Student: How does a nanobody grip a site where nonpolar helix side chains lie beside charged ones, and where burying a charge without a partner is costly? The target is the sporulation initiation factor Spo0A C-terminal domain-containing protein from a Clostridiales bacterium.

The target sequence is: MHMRNSYATAVSLGGNTSKCGYSYLASSGEIIVGLGYFPRNELNEKVYKPVAAIYRTKPHLVAREIARAVEEIWEHGDRERLRDVLGHKIIDKPTPAEVMQALANYIAEGERVIM

The starting nanobody is: QVQLVESGGGLVQAGDSLRLSCAASGRTSNTVFAGWFRQALGKEREFVAVIMWLAGAPYYTDSVKGRFTISRDNAKNTVYLQMNSLKPEDTAVYYCARGSYFDFDDGRRSDSFDYWGQGTQVTVSS

Tutor: It has to cover the nonpolar patches while satisfying the polar groups between them. Every structure and outcome here is a computer prediction, with nothing measured. Numbering runs sequentially along each chain, without an antibody scheme. All mutations are in the binder, and each mutant is compared with the parent, the best design up to that point.

Student: What happens with p.Leu54Ile in CDR2 and p.Tyr101Gln in CDR3?

Tutor: Predicted affinity is far lower. In the parent, Leu54 rests against the target's Met3 and Glu30, with a backbone hydrogen bond to Glu30, while Tyr101 covers the target's Leu35. The mutant has no reliable pose, so either the altered branching or the lost ring could be responsible.

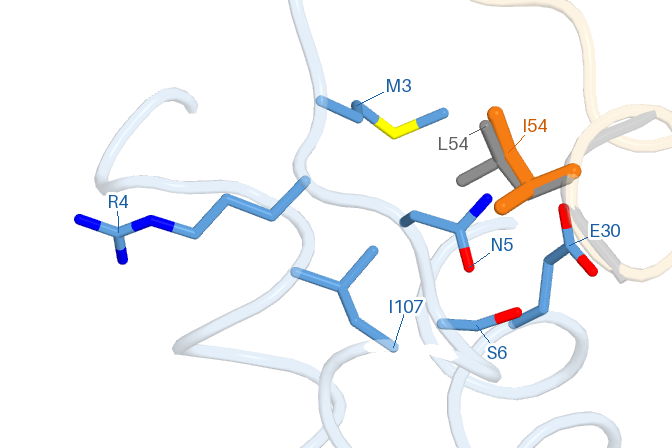
The p.Leu54Ile mutation, overlaid on the parent's pose near target Met3, Asn5 and Glu30, with the old side chain gray, the new one orange and target residues blue. Each close-up shows one of several predicted models, with close polar atoms joined by dashes; the text follows the consensus of the predictions, so the two can differ.

Student: And p.Ser100Ile with p.Phe104Trp, both in CDR3?

Tutor: That pair is predicted to impair binding severely. The parent's Ser100 sits against target Gly34, and Phe104 against target Pro50, Ala53 and Ile54. Both replacements are bulkier, so crowding is plausible, though no dependable complex emerges to show it.

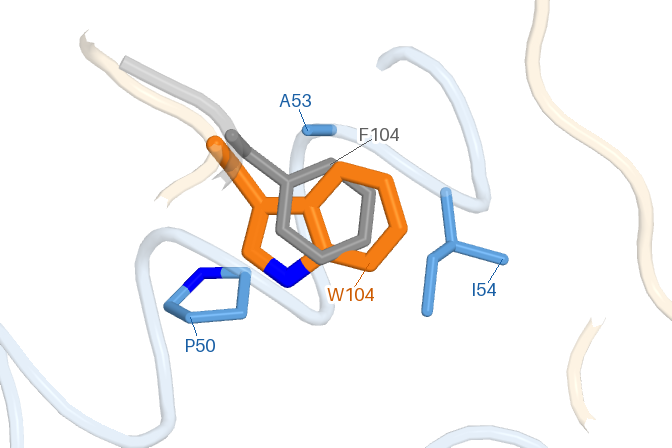
The p.Phe104Trp mutation beside target Pro50, Ala53 and Ile54.

Student: What about p.Leu54Ile with p.Tyr101Ile?

Tutor: The modelled interaction gets weaker. The binder's Ile54 touches target Met3, Asn5 and Glu30 but lacks the backbone bond to Glu30. Ile101 leaves target Leu35 and only grazes Gly34. Both replacements are nonpolar, which suggests that shape and reach matter too.

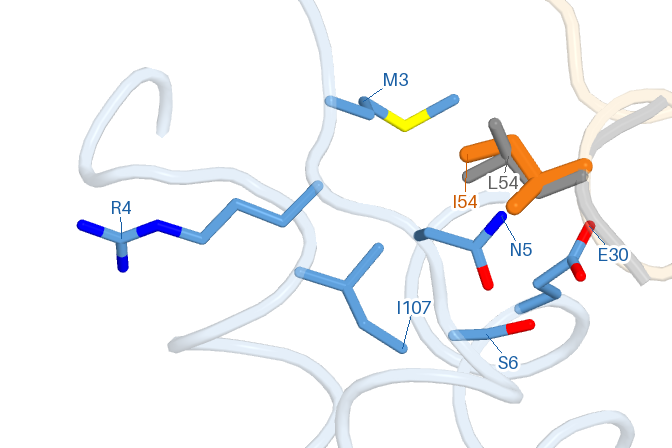
The p.Leu54Ile mutation among target Met3, Asn5 and Glu30.

Student: How does p.Ser29Tyr in CDR1 fare with p.Ser100Leu?

Tutor: The mutant is predicted to bind much more weakly. The parent's serines touch target Met1 and Gly34, respectively, and their replacements cannot be placed with confidence. Glycine lets a partner come close to the helix backbone, so a large nonpolar residue at 100 may fit badly, but neither mutation is tested alone.

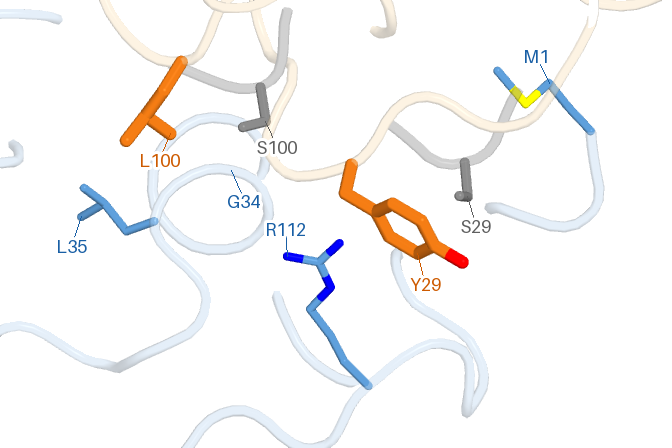
The p.Ser100Leu and p.Ser29Tyr mutations with target Met1, Gly34, Leu35 and Arg112.

Student: What comes of p.Met52Leu in CDR2 with p.Phe104Gly?

Tutor: Predicted affinity decreases sharply, and the pose becomes uncertain. The parent's Met52 lies across target Ser27, Glu30, Ile31 and Ile54. Leucine keeps that nonpolar character, whereas glycine removes the whole ring from the target's Pro50, Ala53 and Ile54. I suspect the missing ring, though the pair cannot prove it.

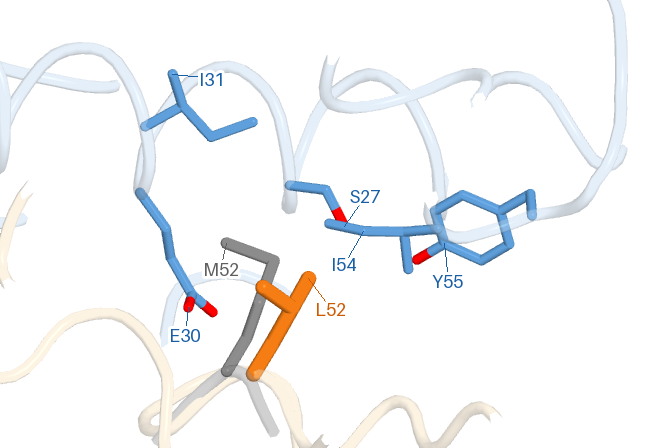
The p.Met52Leu mutation near target Ser27, Glu30, Ile31 and Ile54.

Student: And p.Asp103Asn alone, in CDR3?

Tutor: It is predicted to improve binding, and the mutant becomes the parent. Neither residue makes a lasting target contact, yet the binder's Leu54 gains packing and a backbone hydrogen bond with target Asn5. Removing a negative charge might settle the loop or ease repulsion from target acids, but the contacts do not reveal the link.

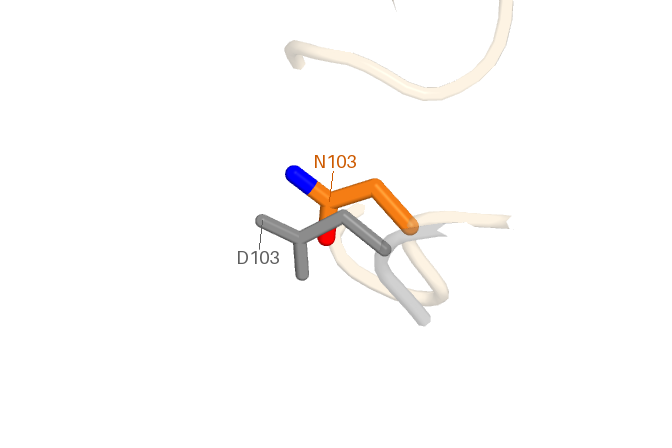
The p.Asp103Asn mutation, with no target residue close enough to draw.

Student: What do p.Leu54Met and p.Ala57Val do in CDR2?

Tutor: The modelled interaction gets much weaker, leaving no trustworthy pose. The parent's Leu54 fits against target Met3, Asn5 and Glu30, and Ala57 touches target Tyr55. A longer, more flexible chain at 54 or a branched one at 57 could disturb the loop's backbone bonds.

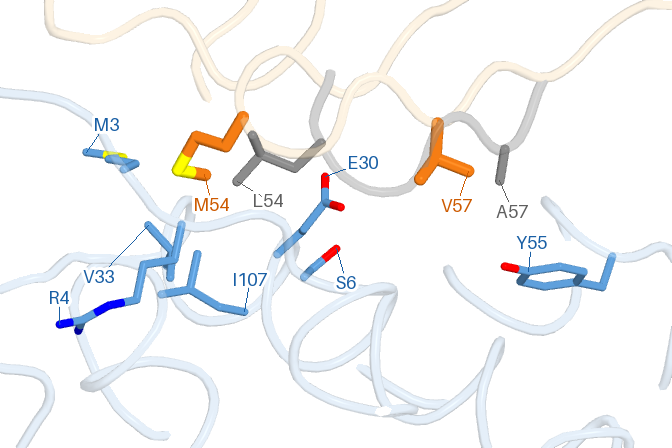
The p.Leu54Met and p.Ala57Val mutations near target Met3, Glu30 and Tyr55.

Student: How about p.Met52Leu with p.Ser110Asp in CDR3?

Tutor: Predicted affinity increases greatly, so both mutations pass into the parent. Leu52 meets the same target residues as methionine, and position 110 has no steady contact before or after. Elsewhere, binder Val32 gains target Gly34, binder Tyr59 gains target Ile54, and the framework's Lys65 no longer sits near the like-charged target Arg56. The nanobody seems to seat better, though this pair cannot divide the credit.

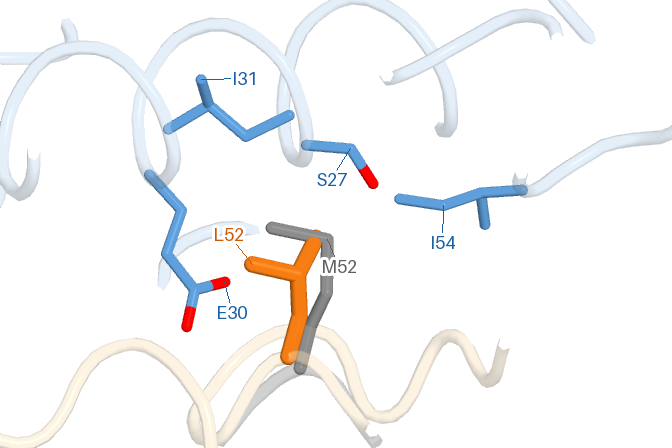
The p.Met52Leu mutation against target Ser27, Glu30, Ile31 and Ile54.

Student: What about p.Thr31Gln in CDR1?

Tutor: Predicted affinity is essentially unchanged, and the parent stays. Thr31 only brushes target Met3, and glutamine finds no regular partner. Binder Val32 picks up target Val33 without evident benefit. Position 31 appears peripheral.

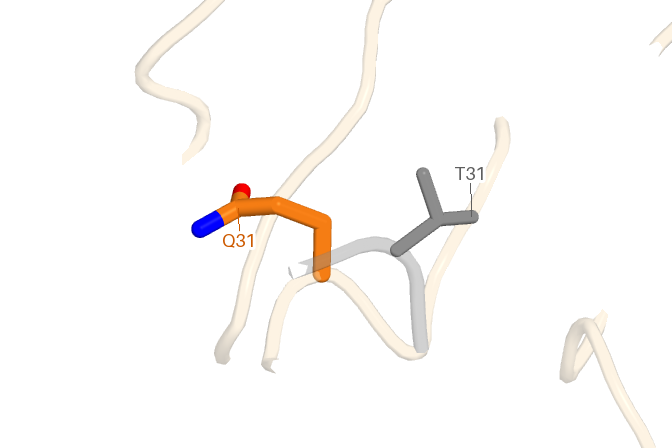
The p.Thr31Gln mutation, with no target residue within drawing range.

Student: And p.Ala55Arg in CDR2?

Tutor: This mutant is predicted to bind far more weakly. The parent's Ala55 hydrogen-bonds through its backbone to target Ser6 and Glu30. Arginine might seem a natural partner for glutamate, but no convincing pose forms. Probably the close backbone approach leaves too little room for it.

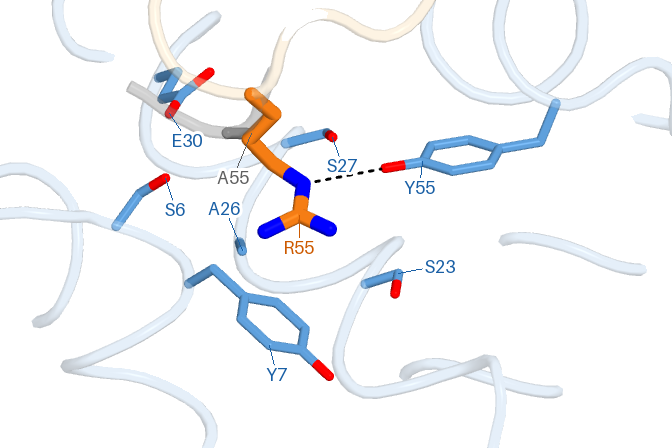
The p.Ala55Arg mutation near target Ser6, Tyr7, Ser27 and Glu30.

Student: What follows from p.Ser100Asn with p.Ser112Gly, both in CDR3?

Tutor: The modelled interaction gets stronger, making this the new parent. Asn100 keeps the contact with target Gly34, while binder position 112 stays without a stable contact. Binder Val32 adds target Met3 and Val33. A modest polar side chain may suit the approach to the helix, or glycine may relax the loop; their effects are not separated.

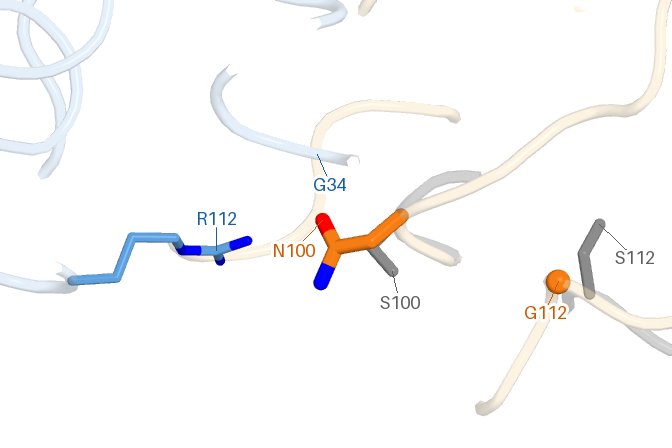
The p.Ser100Asn and p.Ser112Gly mutations with target Gly34 and Arg112.

Student: How do p.Trp53Phe and p.Leu54Asn fare in CDR2?

Tutor: Predicted affinity is lower. Phe53 preserves tryptophan's backbone bond to target Glu30. Asn54 keeps its own and adds another hydrogen bond to Glu30, but loses leucine's packing with target Met3 and Asn5 and the backbone bond to Asn5. The new bond apparently cannot repay those losses, although the smaller ring at 53 may also contribute.

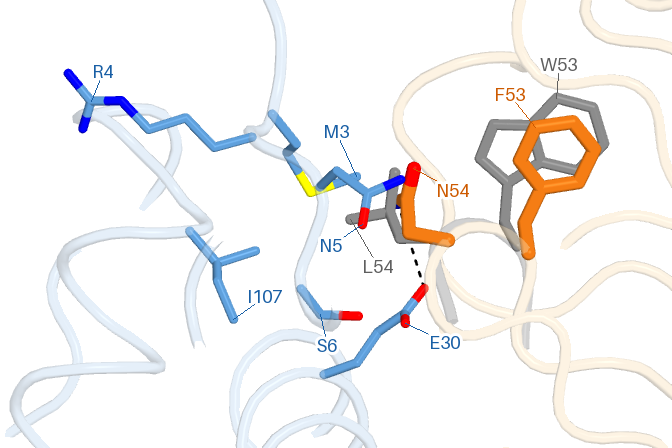
The p.Leu54Asn and p.Trp53Phe mutations near target Met3, Asn5 and Glu30.

Student: And p.Ala55Asn?

Tutor: It is predicted to impair binding heavily. Where alanine bonds through its backbone to target Ser6 and Glu30, asparagine yields no credible pose. Since both a long charged residue and a shorter neutral one fare badly, limited space is the likeliest shared explanation.

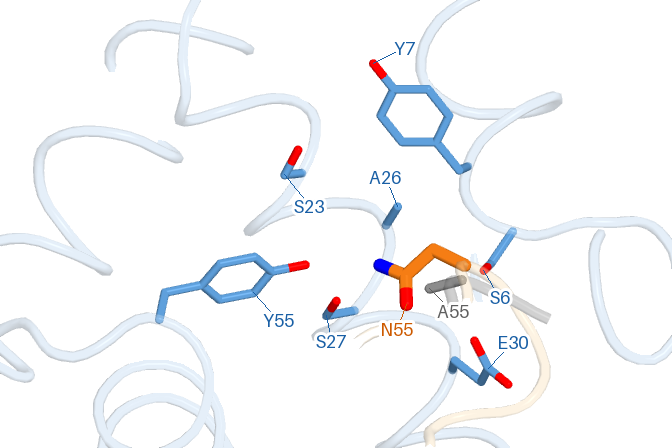
The p.Ala55Asn mutation, overlaid on the parent's pose near target Ser6, Tyr7 and Glu30.

Student: What does the reversion p.Leu52Met do?

Tutor: Predicted affinity decreases steeply. In this parent, Leu52 touches target Ser27, Glu30 and Ile31. Methionine also reaches target Ile54, but binder Tyr59 loses that residue and binder Val32 loses target Met3. This single mutation isolates the preference for leucine, whose compact shape may let its neighbors settle. Touching more of the target from one position need not help the whole interface.

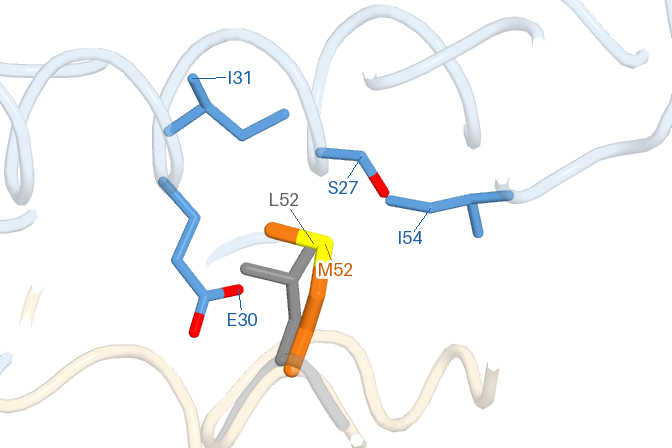
The p.Leu52Met mutation with target Ser27, Glu30, Ile31 and Ile54.

Student: And p.Leu52Met together with p.Asn100Gly?

Tutor: The modelled interaction gets far weaker. Met52 again reaches target Ile54, while Gly100 merely skims target Gly34 and Leu35. Binder Leu54 loses its packing and bond with target Asn5, binder Ala55 loses its bond to target Ser6, and binder Lys65 is back near target Arg56. Methionine alone is already costly, so glycine's share is unclear.

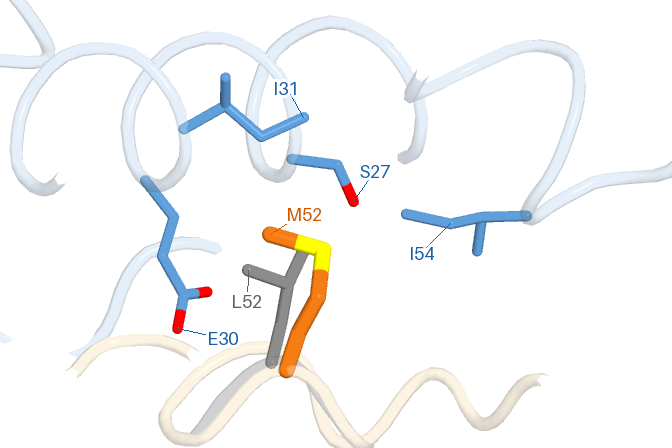
The p.Leu52Met mutation beside target Ser27, Glu30, Ile31 and Ile54.

Student: What about p.Tyr59Arg in CDR2 with p.Tyr101Trp?

Tutor: Predicted affinity is much lower. Arg59 trades tyrosine's packing on target Ala53 and Ile54 for a hydrogen bond to the Ala53 backbone. It also brings positive charge near target Arg56, as does binder Lys65. Trp101 keeps target Leu35 and adds Lys46 and Pro50, but binder Leu52 loses target Ile31. Repulsion and lost packing plausibly dominate, though tryptophan's own effect is unknown.

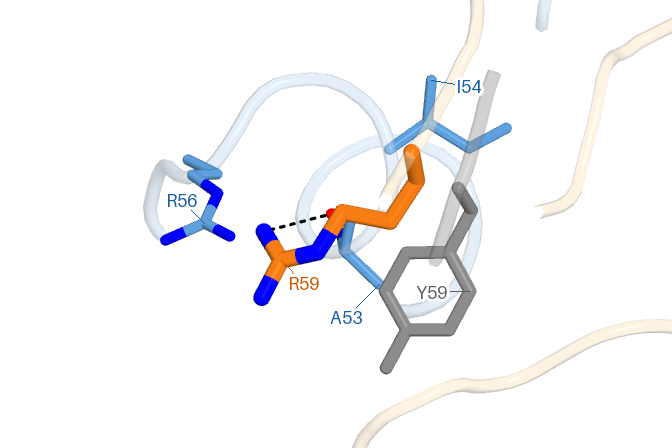
The p.Tyr59Arg mutation near target Ala53, Ile54 and Arg56.

Student: And p.Leu52Tyr with p.Tyr59Phe?

Tutor: The pair is predicted to impair binding greatly, with no well-defined pose. Tyrosine may be too large for leucine's place against target Ser27, Glu30 and Ile31. Phe59 keeps the ring that meets target Ala53 and Ile54 in the parent, so it looks the milder change, but a role for the lost hydroxyl cannot be excluded.

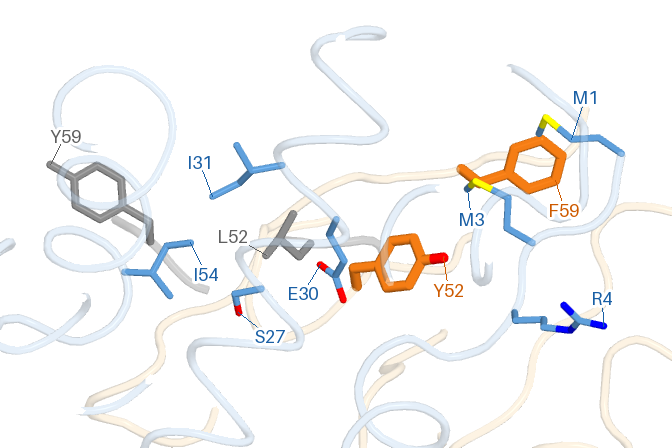
The p.Leu52Tyr and p.Tyr59Phe mutations with target Ser27, Glu30, Ile31 and Ile54.

Student: Which design comes out best overall?

Tutor: The one carrying p.Met52Leu, p.Ser100Asn, p.Asp103Asn, p.Ser110Asp and p.Ser112Gly. It is predicted to bind far more tightly than the starting nanobody, with a confidently modelled interface.

Its sequence is: QVQLVESGGGLVQAGDSLRLSCAASGRTSNTVFAGWFRQALGKEREFVAVILWLAGAPYYTDSVKGRFTISRDNAKNTVYLQMNSLKPEDTAVYYCARGNYFNFDDGRRDDGFDYWGQGTQVTVSS

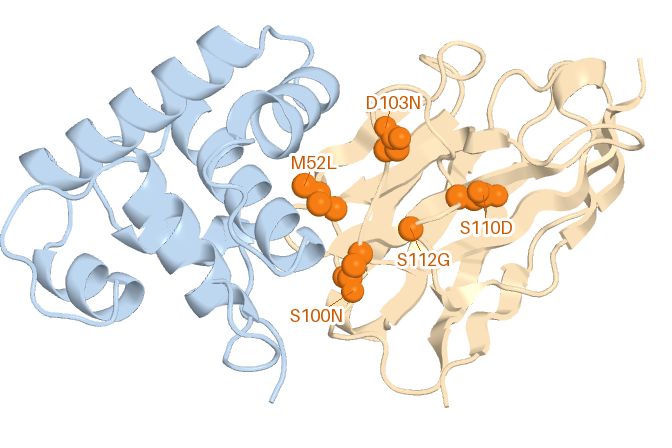
The whole final complex, with the target pale blue, the binder pale orange and side chains that differ from the start as orange spheres.

Student: So what does this target want from a binder?

Tutor: The predictions favor a CDR2 whose backbone lies close to the target, with binder positions 53 to 55 hydrogen-bonding to target Glu30 and also reaching Asn5 and Ser6. The clearest side-chain preferences are leucine at 52, against target Ser27, Glu30 and Ile31, and a small alanine at 55. Leucine at 54 also looks suitable, although its replacements all come paired with other mutations.

Around that core, the favored design sets binder Val32 against target Met3, Glu30, Val33 and Gly34, and a modest polar residue at 100 against Gly34. Aromatic rings cover the nonpolar patches: binder Tyr59 and Phe104 share target Ala53 and Ile54, and binder Tyr101 covers target Leu35. Away from direct contact, neutral asparagine is preferred to aspartate at binder position 103.

The predictions argue against methionine at 52 and larger side chains at 55. More tentatively, they disfavor bulky nonpolar residues at 100, removing the rings at 101 or 104, and placing positive charge beside the target's Arg56.